# Designing a Minibinder Against a DUF371 Domain-Containing Protein

The target is the DUF371 domain-containing protein from Ignisphaera.

Target sequence: MVIISKEYLEARGHPMIRALHTTTFEITKDSDIGPRGDCIIGVKLDRGVGELDEKFKNILRKDFSIVLIALYTEDNIGDIVIATGSSKLLLSDNRRIVVRKSSFIGPETLAIRANKAARDINREFIKRIQDTSIKIYIELYAIDLEDSINPRLNMLLKLM

Starting binder, 63 residues: MRRRSRRPYWWRRMLREALAERLERVEEEGKDDEDLREQAKHLQEILEEVLEEIEEEDEEEER

Predicted complex (target, then binder):
């Protein structure tokens, strides 16, 4: 038996999306992308990480949790990212969501130790979303592993 | 009414591939450790259960 919480979010594409950052990706409520926006893969996000449901956030604040992140367009081009929660997550920023390959945590960080940063996301998807008229669907599945599995397995998930 | 047709049909396959990639790294680090291999199989079963729950909720939302 596995405890799961879900979030459904939306954002928009933008012609200046580059998605070249090697360690993170970001989705933001901002409507523009500045020169340091190599990590941005969506704009006009409807809710930042701090605005997510408390059940969802509580699962991700467990050291032995994962999040599955589905990103896709209206015409069904997309990608999936897997990342890890942490008891150190703040989940407090109300303007953006950031996912990191590293273990660095800021107020905007949704998850760490991700398998993909902006550069790793499906390039067909990135090309498709270089247009402000494109809606991006974001599905998040927070999965609590602490209540269901051996602590040694949880440690292995964190090492990986 | 929430529509399941918006979710890409490839979604389940891509999710399994992403999870399998992570599990392969776990198995490689533990290939000489029988207990680790059994735990990796258990994790795989849990993640398949996750996929089934997601599909069940989609069906319930259509009712």
């Amino acid at each position: 038996m596995v405890i799961i919480s879900k979030e459904y979010l939306e954002a928009r594409g933008h012609p200046m999306i580059r998605a070249l950052h090697t360690t993170t990706f970001e989705i933001t409520k901002d409507s523009d992308i500045g020169p340091r926006g190599d990590c941005i893969i969506g704009v006009k996000l409807d809710r930042g990480v701090g605005e997510l449901d408390e059940k969802f956030k509580n699962i991700l604040r467990k050291d032995f949790s994962i999040v599955l992140i589905a990103l896709y367009t209206e015409d069904n081009i997309g990608d999936i990212v897997i990342a890890t929660g942490s008891s150190k997550l703040l989940l407090s920023d109300n303007r953006r969501i950031v996912v990191r390959k590293s273990s660095f945590i800021g107020p905007e960080t949704l998850a760490i130790r991700a398998n993909k940063a902006a550069r790793d996301i499906n390039r067909e998807f990135i090309k498709r979303i270089q247009d402000t008229s494109i809606k991006i669907y974001i599905e998040l599945y927070a999965i609590d592993l602490e209540d269901s599995i051996n602590p040694r397995l949880n440690m292995l998930l964190k090492l990986m | 009414m929430r529509r399941r047709s918006r979710r890409p049909y490839w979604w389940r396959r891509m999710l399994r591939e992403a999870l399998a990639e992570r599990l392969e790294r776990v198995e490689e680090e533990g290939k000489d450790d029988e207990d680790l291999r059994e735990q990796a199989k258990h994790l795989q079963e849990i993640l398949e259960e996750v996929l089934e729950e997601i599909e069940e909720e989609d069906e319930e939302e259509e009712r």

All structures and outcomes below were computed, and none has been tested in the laboratory.

## Trial 1: His42→Arg and Glu53→Gln

His42→Arg and Glu53→Gln were made together, both on the binder's helix 2. The calculation favored the pair, which entered the working design. Residue 42 had no steady contact with the target before or after. Glu53 had packed against the target's Ile4; Gln53 kept that contact, and its side chain added a hydrogen bond to the backbone of the target's Val2. A neutral amide may suit this spot better than an acid, but the pair does not separate the two edits.

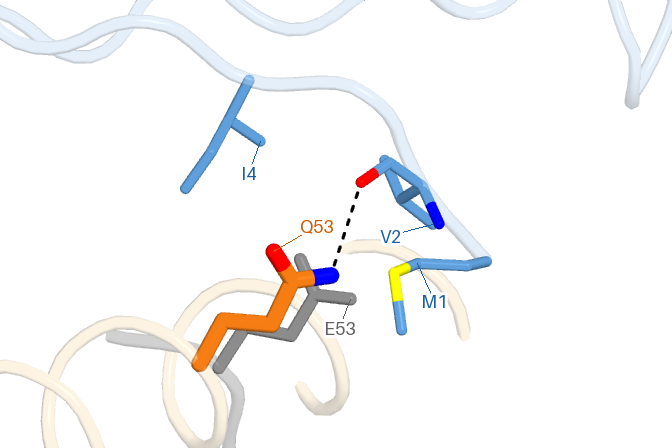
Binder edit Glu53→Gln beside the target's Met1, Val2 and Ile4, with the old side chain gray, the new one orange and the target's residues blue. Each close-up shows one of several predicted models, with close polar atoms joined by dashes; the text follows the consensus of the predictions, so the two can differ.

## Trial 2: Glu49→Val and Glu57→Lys

Two acids on helix 2 were replaced, Glu49→Val and Glu57→Lys. Predicted binding was weaker, and the working design stayed as it was. Glu49 had packed on the target's Val2 and hydrogen-bonded to its backbone, while Glu57 had formed a salt bridge with the target's Lys6. The new model was too uncertain to show replacement contacts. Lysine facing lysine would be expected to repel, and valine cannot make the side-chain hydrogen bond, but the blame cannot be divided.

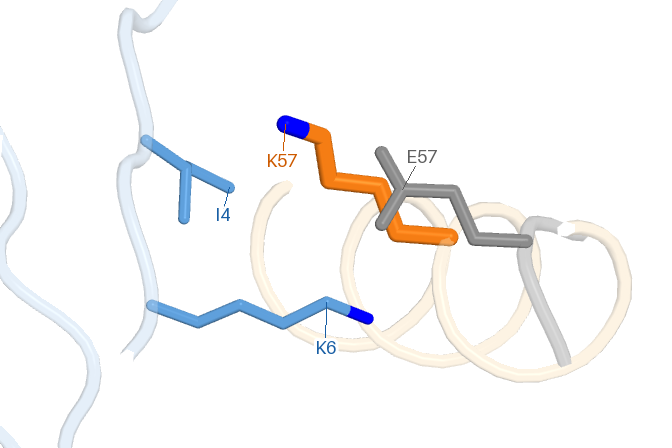
Binder edit Glu57→Lys near the target's Ile4 and Lys6.

## Trial 3: Gln39→Glu

Gln39→Glu, a single edit on helix 2, ranked worse than the working design and was dropped. Gln39 had packed on the target's Asn150. No reliable placement emerged for Glu39, so its contacts cannot be compared. The two side chains are almost the same size, which points to the added negative charge as the likely problem. The contacts do not say why, since the target's Arg152 lies nearby and might have been expected to welcome an acid.

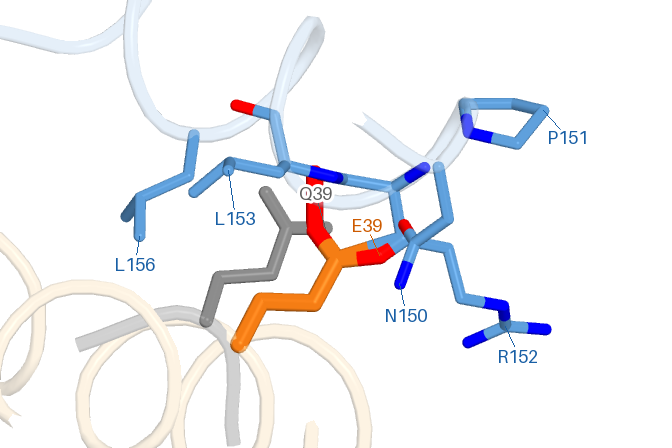
Binder edit Gln39→Glu near the target's Asn150, Pro151, Arg152, Leu153 and Leu156.

## Trial 4: Glu57→Gln

Glu57→Gln revisited helix 2 with a single edit. Predicted affinity was essentially unchanged, so the working design was kept. Glu57 had held the target's Lys6 by a salt bridge; Gln57 made a hydrogen bond to the same lysine, and the binder's Glu61 now formed a salt bridge with it. That neighboring acid may have made up for the lost charge. Elsewhere, the binder's Trp11 gave up its packing on the target's Leu71 and Tyr72.

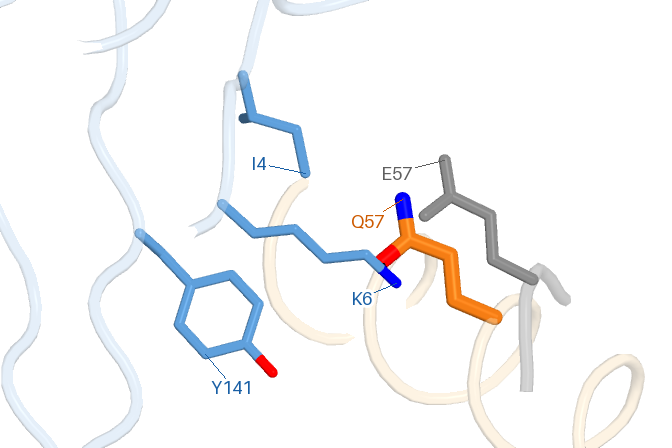
Binder edit Glu57→Gln near the target's Ile4, Lys6 and Tyr141.

## Trial 5: Arg7→Gly and Trp11→Tyr

Arg7→Gly, in the N-terminal loop, was paired with Trp11→Tyr, near the start of helix 1. The calculation disfavored the combination, and the working design did not change. Arg7 had made a salt bridge with the target's Glu139 and a hydrogen bond to its Tyr141. Trp11 had packed across Ala70, Leu71, Tyr72, Gly78, Asp79 and Ile80 of the target. The edited complex could not be placed reliably. Glycine has no side chain to pair with Glu139, a plausible cost, but this trial alone cannot tell which edit did the harm.

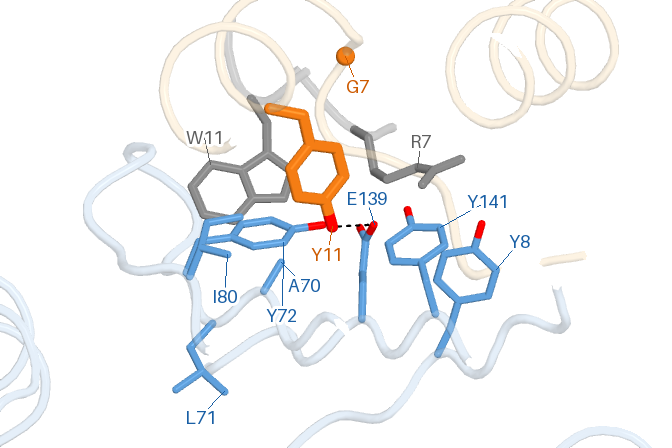
Binder edits Trp11→Tyr and Arg7→Gly near the target's Tyr8, Ala70, Leu71, Tyr72, Ile80, Glu139 and Tyr141.

## Trial 6: Arg4→Gly

Arg4→Gly removed a long, charged side chain from the N-terminal loop. The edit ranked level with the working design and was not carried forward. Arg4 had packed on the target's Tyr8, whereas Gly4 only grazed Tyr137. The binder's Pro8 gained packing on the target's Tyr72 as Trp11 lost its contacts with Leu71 and Tyr72. Arg4's single packing contact was probably worth little here.

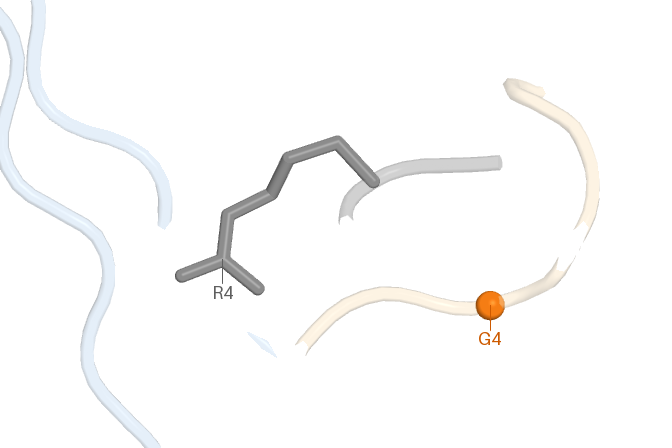
Binder edit Arg4→Gly, with the old binder laid onto the new pose.

## Trial 7: Arg3→Asn and Arg25→His

Arg3→Asn, in the loop, was combined with Arg25→His, on helix 1. The predictions showed no real change, and the working design stood. Residue 3 had no steady contact in either form. Arg25's side chain had hydrogen-bonded to the backbone of the target's Leu159; His25 packed on that leucine instead, and the binder's Arg22 supplied a hydrogen bond to the same backbone. This substitution by a neighbor may explain why so little was lost.

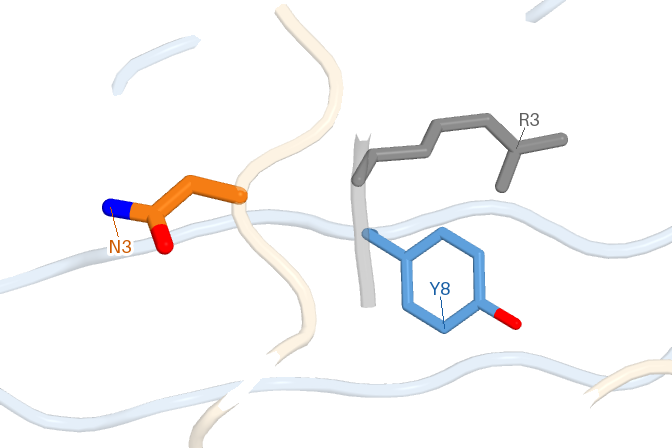
Binder edit Arg3→Asn near the target's Tyr8.

## Trial 8: Ala18→Leu and Glu57→Arg

Ala18→Leu on helix 1 and Glu57→Arg on helix 2 were made together. Predicted binding came out about equal, and neither edit was kept. Ala18 had lightly touched the target's Ile80, and Leu18 lightly touched Asn115. Glu57 lost its salt bridge with the target's Lys6, leaving Arg57 with only a faint contact to Ile4. A new salt bridge between the binder's Asp35 and the target's Arg152 may have offset that loss.

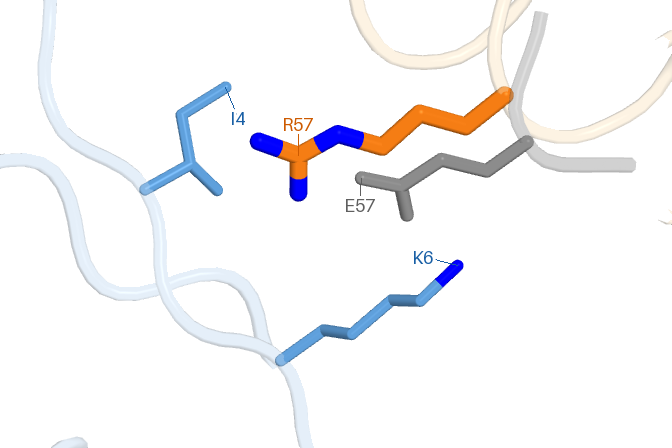
Binder edit Glu57→Arg near the target's Ile4 and Lys6.

## Trial 9: Pro8→Arg and Leu43→Ser

Pro8→Arg in the loop accompanied Leu43→Ser on helix 2. Predicted affinity fell, and the working design was retained. Pro8 had packed on the target's Asn76 and Leu43 on its Leu156. Neither replacement could be placed with any certainty. Serine is small and polar, a poor match for a leucine-lined site, so it is a reasonable suspect, though Arg8 was never tested apart from it.

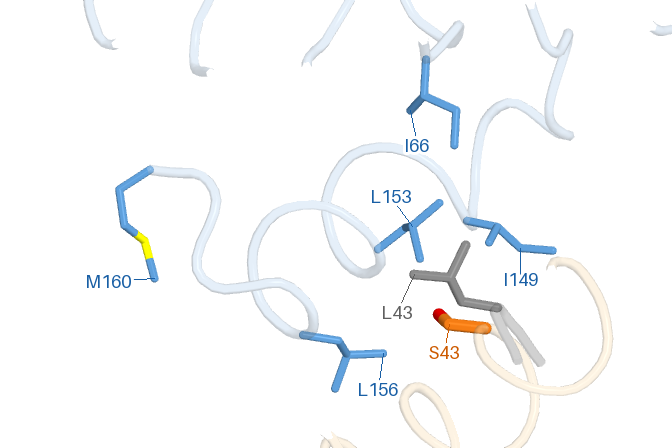
Binder edit Leu43→Ser near the target's Ile66, Ile149, Leu153, Leu156 and Met160.

## Trial 10: Pro8→Tyr and Gln39→Met

Pro8→Tyr in the loop was joined by Gln39→Met on helix 2. The pair ranked about the same as the working design, which was left alone. The binder shifted on the target. Pro8's packing on Asn76 vanished, and Tyr8 found no steady partner. Met39 exchanged Gln39's contact with the target's Asn150 for packing on Leu156. Met39, neutral like glutamine, avoided the drop seen with Glu39, which fits the idea that charge is the difficulty there.

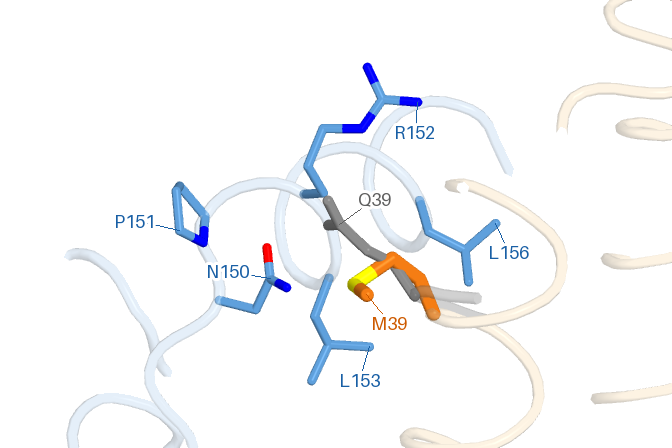
Binder edit Gln39→Met near the target's Asn150, Pro151, Arg152, Leu153 and Leu156.

## Trial 11: Met1→Pro and Trp11→Tyr

Met1→Pro, at the very start of the chain, was tried with Trp11→Tyr on helix 1. The pair ranked better and became part of the working design. Pro1 only brushed the target's Tyr8 and Arg47. Tyr11 kept packing on Ala70 and Tyr72, added Glu139, and hydrogen-bonded to both Glu139 and Tyr141. Tyrosine's hydroxyl, which can hydrogen-bond while the ring still packs, may account for the gain. Since Tyr11 was also present in the weaker pair with Gly7, it was probably not the fault there.

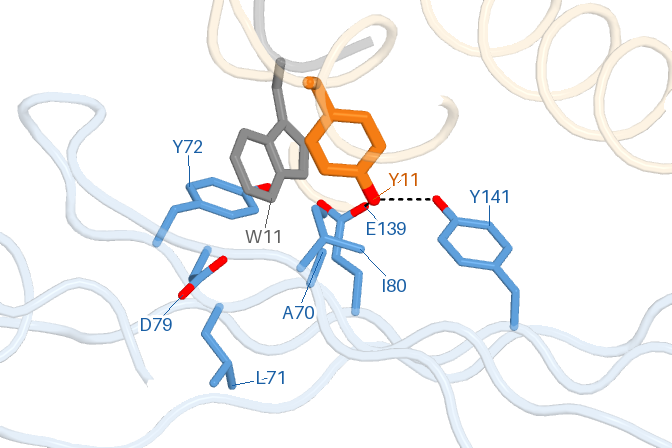
Binder edit Trp11→Tyr near the target's Ala70, Leu71, Tyr72, Asp79, Ile80, Glu139 and Tyr141.

## Trial 12: Asp33→Val and Ile54→Val

Asp33→Val, in the loop between the helices, was paired with Ile54→Val on helix 2. The calculation strongly disfavored the two together, and both were discarded. Asp33 had formed a salt bridge with the target's Arg152, and Ile54 had packed on its Tyr141. No dependable new interface was modelled. Valine cannot pair with arginine's charge, so losing Asp33 is the likelier cost, but the smaller change at 54 cannot be cleared.

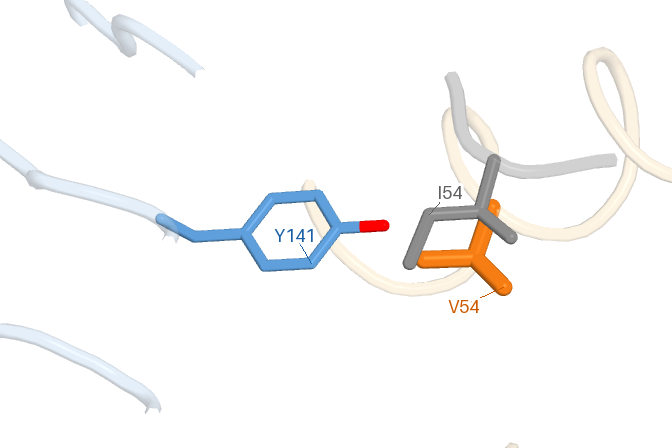
Binder edit Ile54→Val near the target's Tyr141.

## Trial 13: Asp58→Leu

Asp58→Leu was a single edit toward the end of helix 2. Predicted binding was far stronger, and Leu58 joined the working design. Asp58 had no steady contact with the target, and Leu58 only skimmed its Tyr141. Elsewhere, the binder's Gln39 gained a hydrogen bond to Asn150 and packing on Arg152, while Glu57 lost a hydrogen bond to Tyr8. A nonpolar side chain may simply be more at home near Tyr141 than an acid, but such light contact does not explain so large a gain.

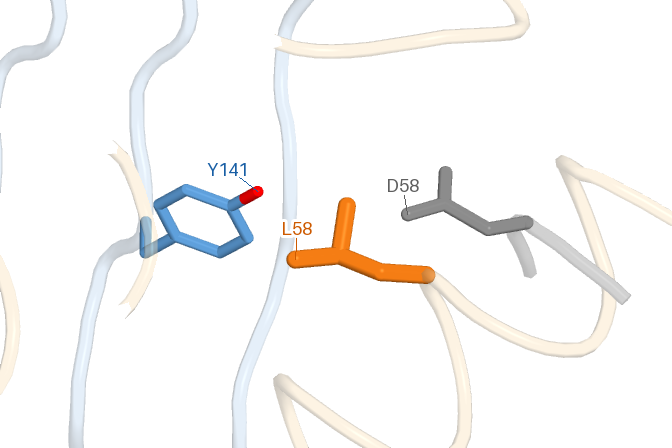
Binder edit Asp58→Leu near the target's Tyr141.

## Trial 14: Arg7→Gly and Gln39→Glu

Arg7→Gly and Gln39→Glu, each seen before in other trials, were now combined. The result ranked far worse, and the working design was unchanged. Arg7 had been holding the target's Glu139 by a salt bridge. Gln39 had hydrogen-bonded to Asn150 and packed on Arg152, Leu153 and Leu156. The new complex had no trustworthy arrangement. Glu39 had already done poorly alone, so it probably contributed; how much Gly7 added remains open.

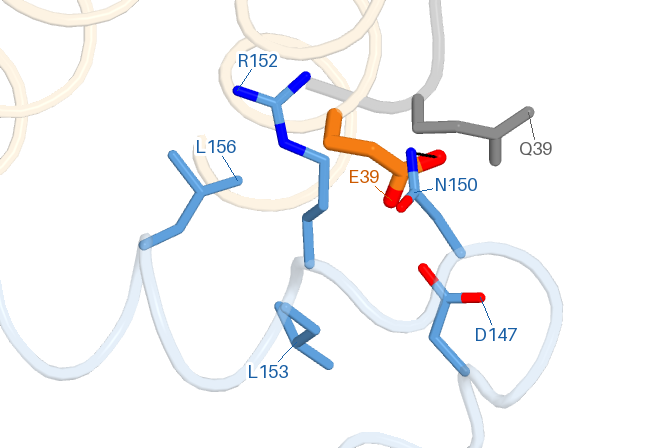
Binder edit Gln39→Glu near the target's Asp147, Asn150, Arg152, Leu153 and Leu156.

## Trial 15: Arg7→Gln and Leu19→Gln

Arg7→Gln in the loop and Leu19→Gln on helix 1 introduced two neutral, polar side chains. Predicted affinity fell sharply, and neither was kept. The binder moved on the target. Gln7 lost the salt bridge with Glu139, which the binder's Arg6 took over, and Gln19 packed on Ile82 in place of Leu68. Pro8 and Tyr11 both lost packing on the target's Tyr72. A polar amide among nonpolar residues may be costly at 19, but the edits were not separated.

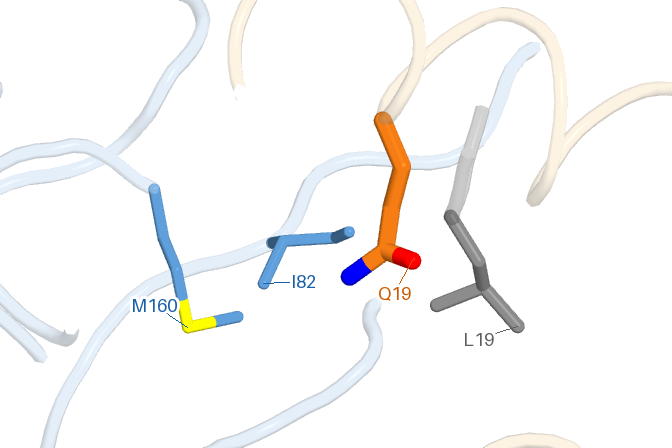
Binder edit Leu19→Gln near the target's Ile82 and Met160, with the old binder laid onto the new pose.

## Trial 16: Val26→Ile

Val26→Ile slightly enlarged a nonpolar side chain on helix 1. The outcome was a near tie, so the working design remained. Val26 had packed on the target's Leu156 and Met160; Ile26 packed on Leu156 and Leu159. On helix 2, Leu36, Leu43 and Ile46 gained packing, but Asp35 lost its salt bridge with Arg152 and Gln39 its contacts with Asn150 and Arg152. These gains and losses may roughly cancel.

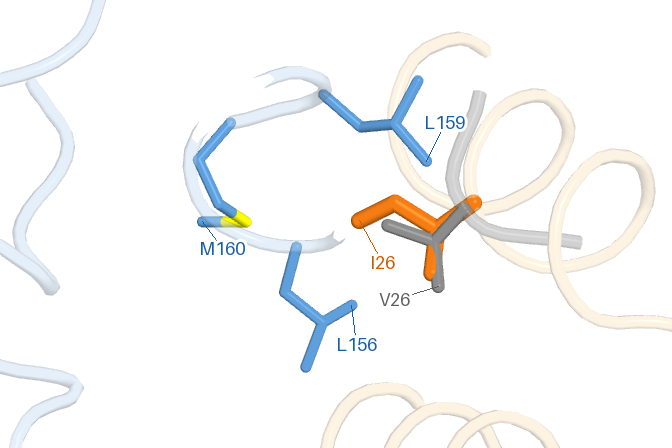
Binder edit Val26→Ile near the target's Leu156, Leu159 and Met160.

## Trial 17: Glu24→Lys

Glu24→Lys reversed a charge on helix 1. It made little difference to predicted binding and was not adopted. Neither side chain had a steady contact with the target, which probably explains the small effect. The one change noted was elsewhere: the binder's Arg7 came close to the target's Lys6, a pairing of like charges.

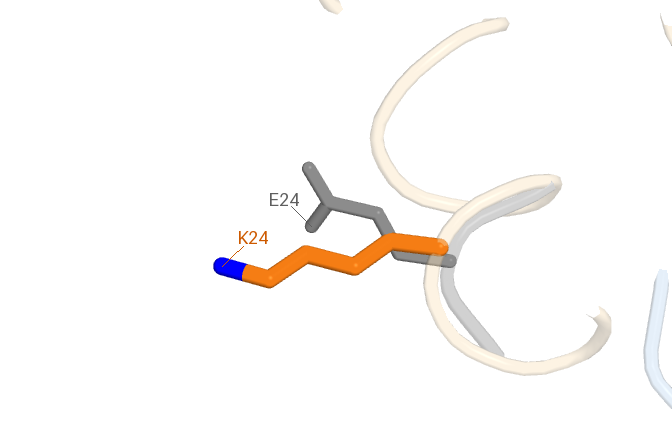
Binder edit Glu24→Lys on helix 1.

## Trial 18: Pro8→Leu and Met14→Glu

Pro8→Leu in the loop was coupled with Met14→Glu on helix 1. The pair ranked far worse, and the working design held. Pro8 had packed on the target's Tyr72 and Asn76, but Leu8 had no steady contact. Met14 had packed on Asp79 and Ile80. Glu14 gained a salt bridge with Lys116 and a hydrogen bond to Asn115, yet sat near the like-charged Asp79. The binder shifted, and Trp10 lost its hydrogen bond to the backbone of Asn76. An acid beside Asp79 is a likely part of the cost.

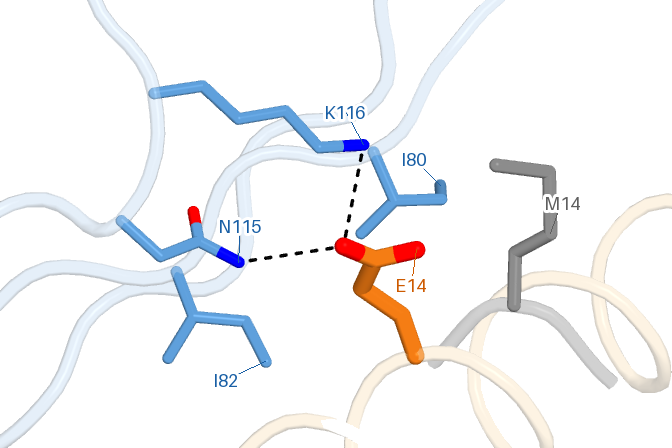
Binder edit Met14→Glu near the target's Ile80, Ile82, Asn115 and Lys116, with the old binder laid onto the new pose.

## Trial 19: Ala18→Val

Ala18→Val added a little nonpolar bulk to helix 1. Its rank was about equal to that of the working design, which was not replaced. Ala18 had packed on the target's Ile82, and Val18 reached both Ile80 and Ile82. Against that, Leu15 lost packing on Leu68, and Glu21 lost a hydrogen bond to Asn115. The extra packing may have been offset by these losses.

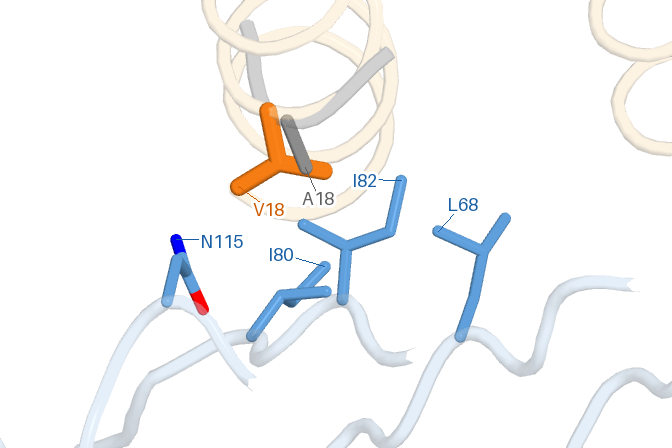
Binder edit Ala18→Val near the target's Leu68, Ile80, Ile82 and Asn115.

## The best design

The best design was the one reached in trial 13, carrying Met1→Pro, Trp11→Tyr, His42→Arg, Glu53→Gln and Asp58→Leu. It ranked far better than the starting binder.

Best binder sequence: PRRRSRRPYWYRRMLREALAERLERVEEEGKDDEDLREQAKRLQEILEEVLEQIEEELEEEER

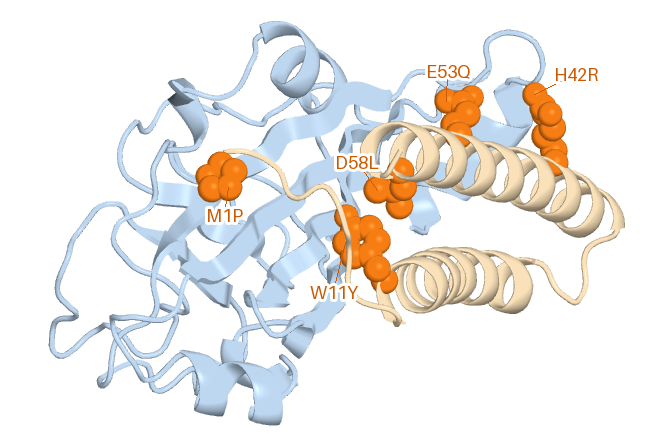
The whole final complex, with the target pale blue, the binder pale orange and the side chains that differ from the start shown as orange spheres.

## What this target wants from a binder

The predictions favor a nonpolar face on helix 1, where Met14, Leu15, Ala18, Leu19 and Val26 meet target residues such as Leu68, Ile80, Ile82 and Leu156. Small changes in nonpolar size at 18 and 26 mattered little. Polar or charged replacements at 14 and 19 appeared only in pairs that fared badly, so they are best avoided, though not proven at fault. Position 11 suits an aromatic side chain that can also hydrogen-bond: tyrosine packs on Ala70 and Tyr72 and reaches Glu139 and Tyr141.

In the loop, Arg7 pairs with the target's Glu139. Every pair that replaced it did worse, which favors keeping a positive charge there, with the same doubt. Asp33 is worth keeping for similar reasons.

On helix 2, position 39 wants a neutral side chain, with glutamate the clearest edit to avoid. Leucine at 43 fits its nonpolar surroundings. Glu49 and Gln53 hydrogen-bond to the backbone near the target's N-terminus. Acids at 57 and 61 suit Lys6, but 57 tolerated other side chains. Leucine at 58 brought the largest gain from a single edit, for reasons the contacts leave mostly unexplained.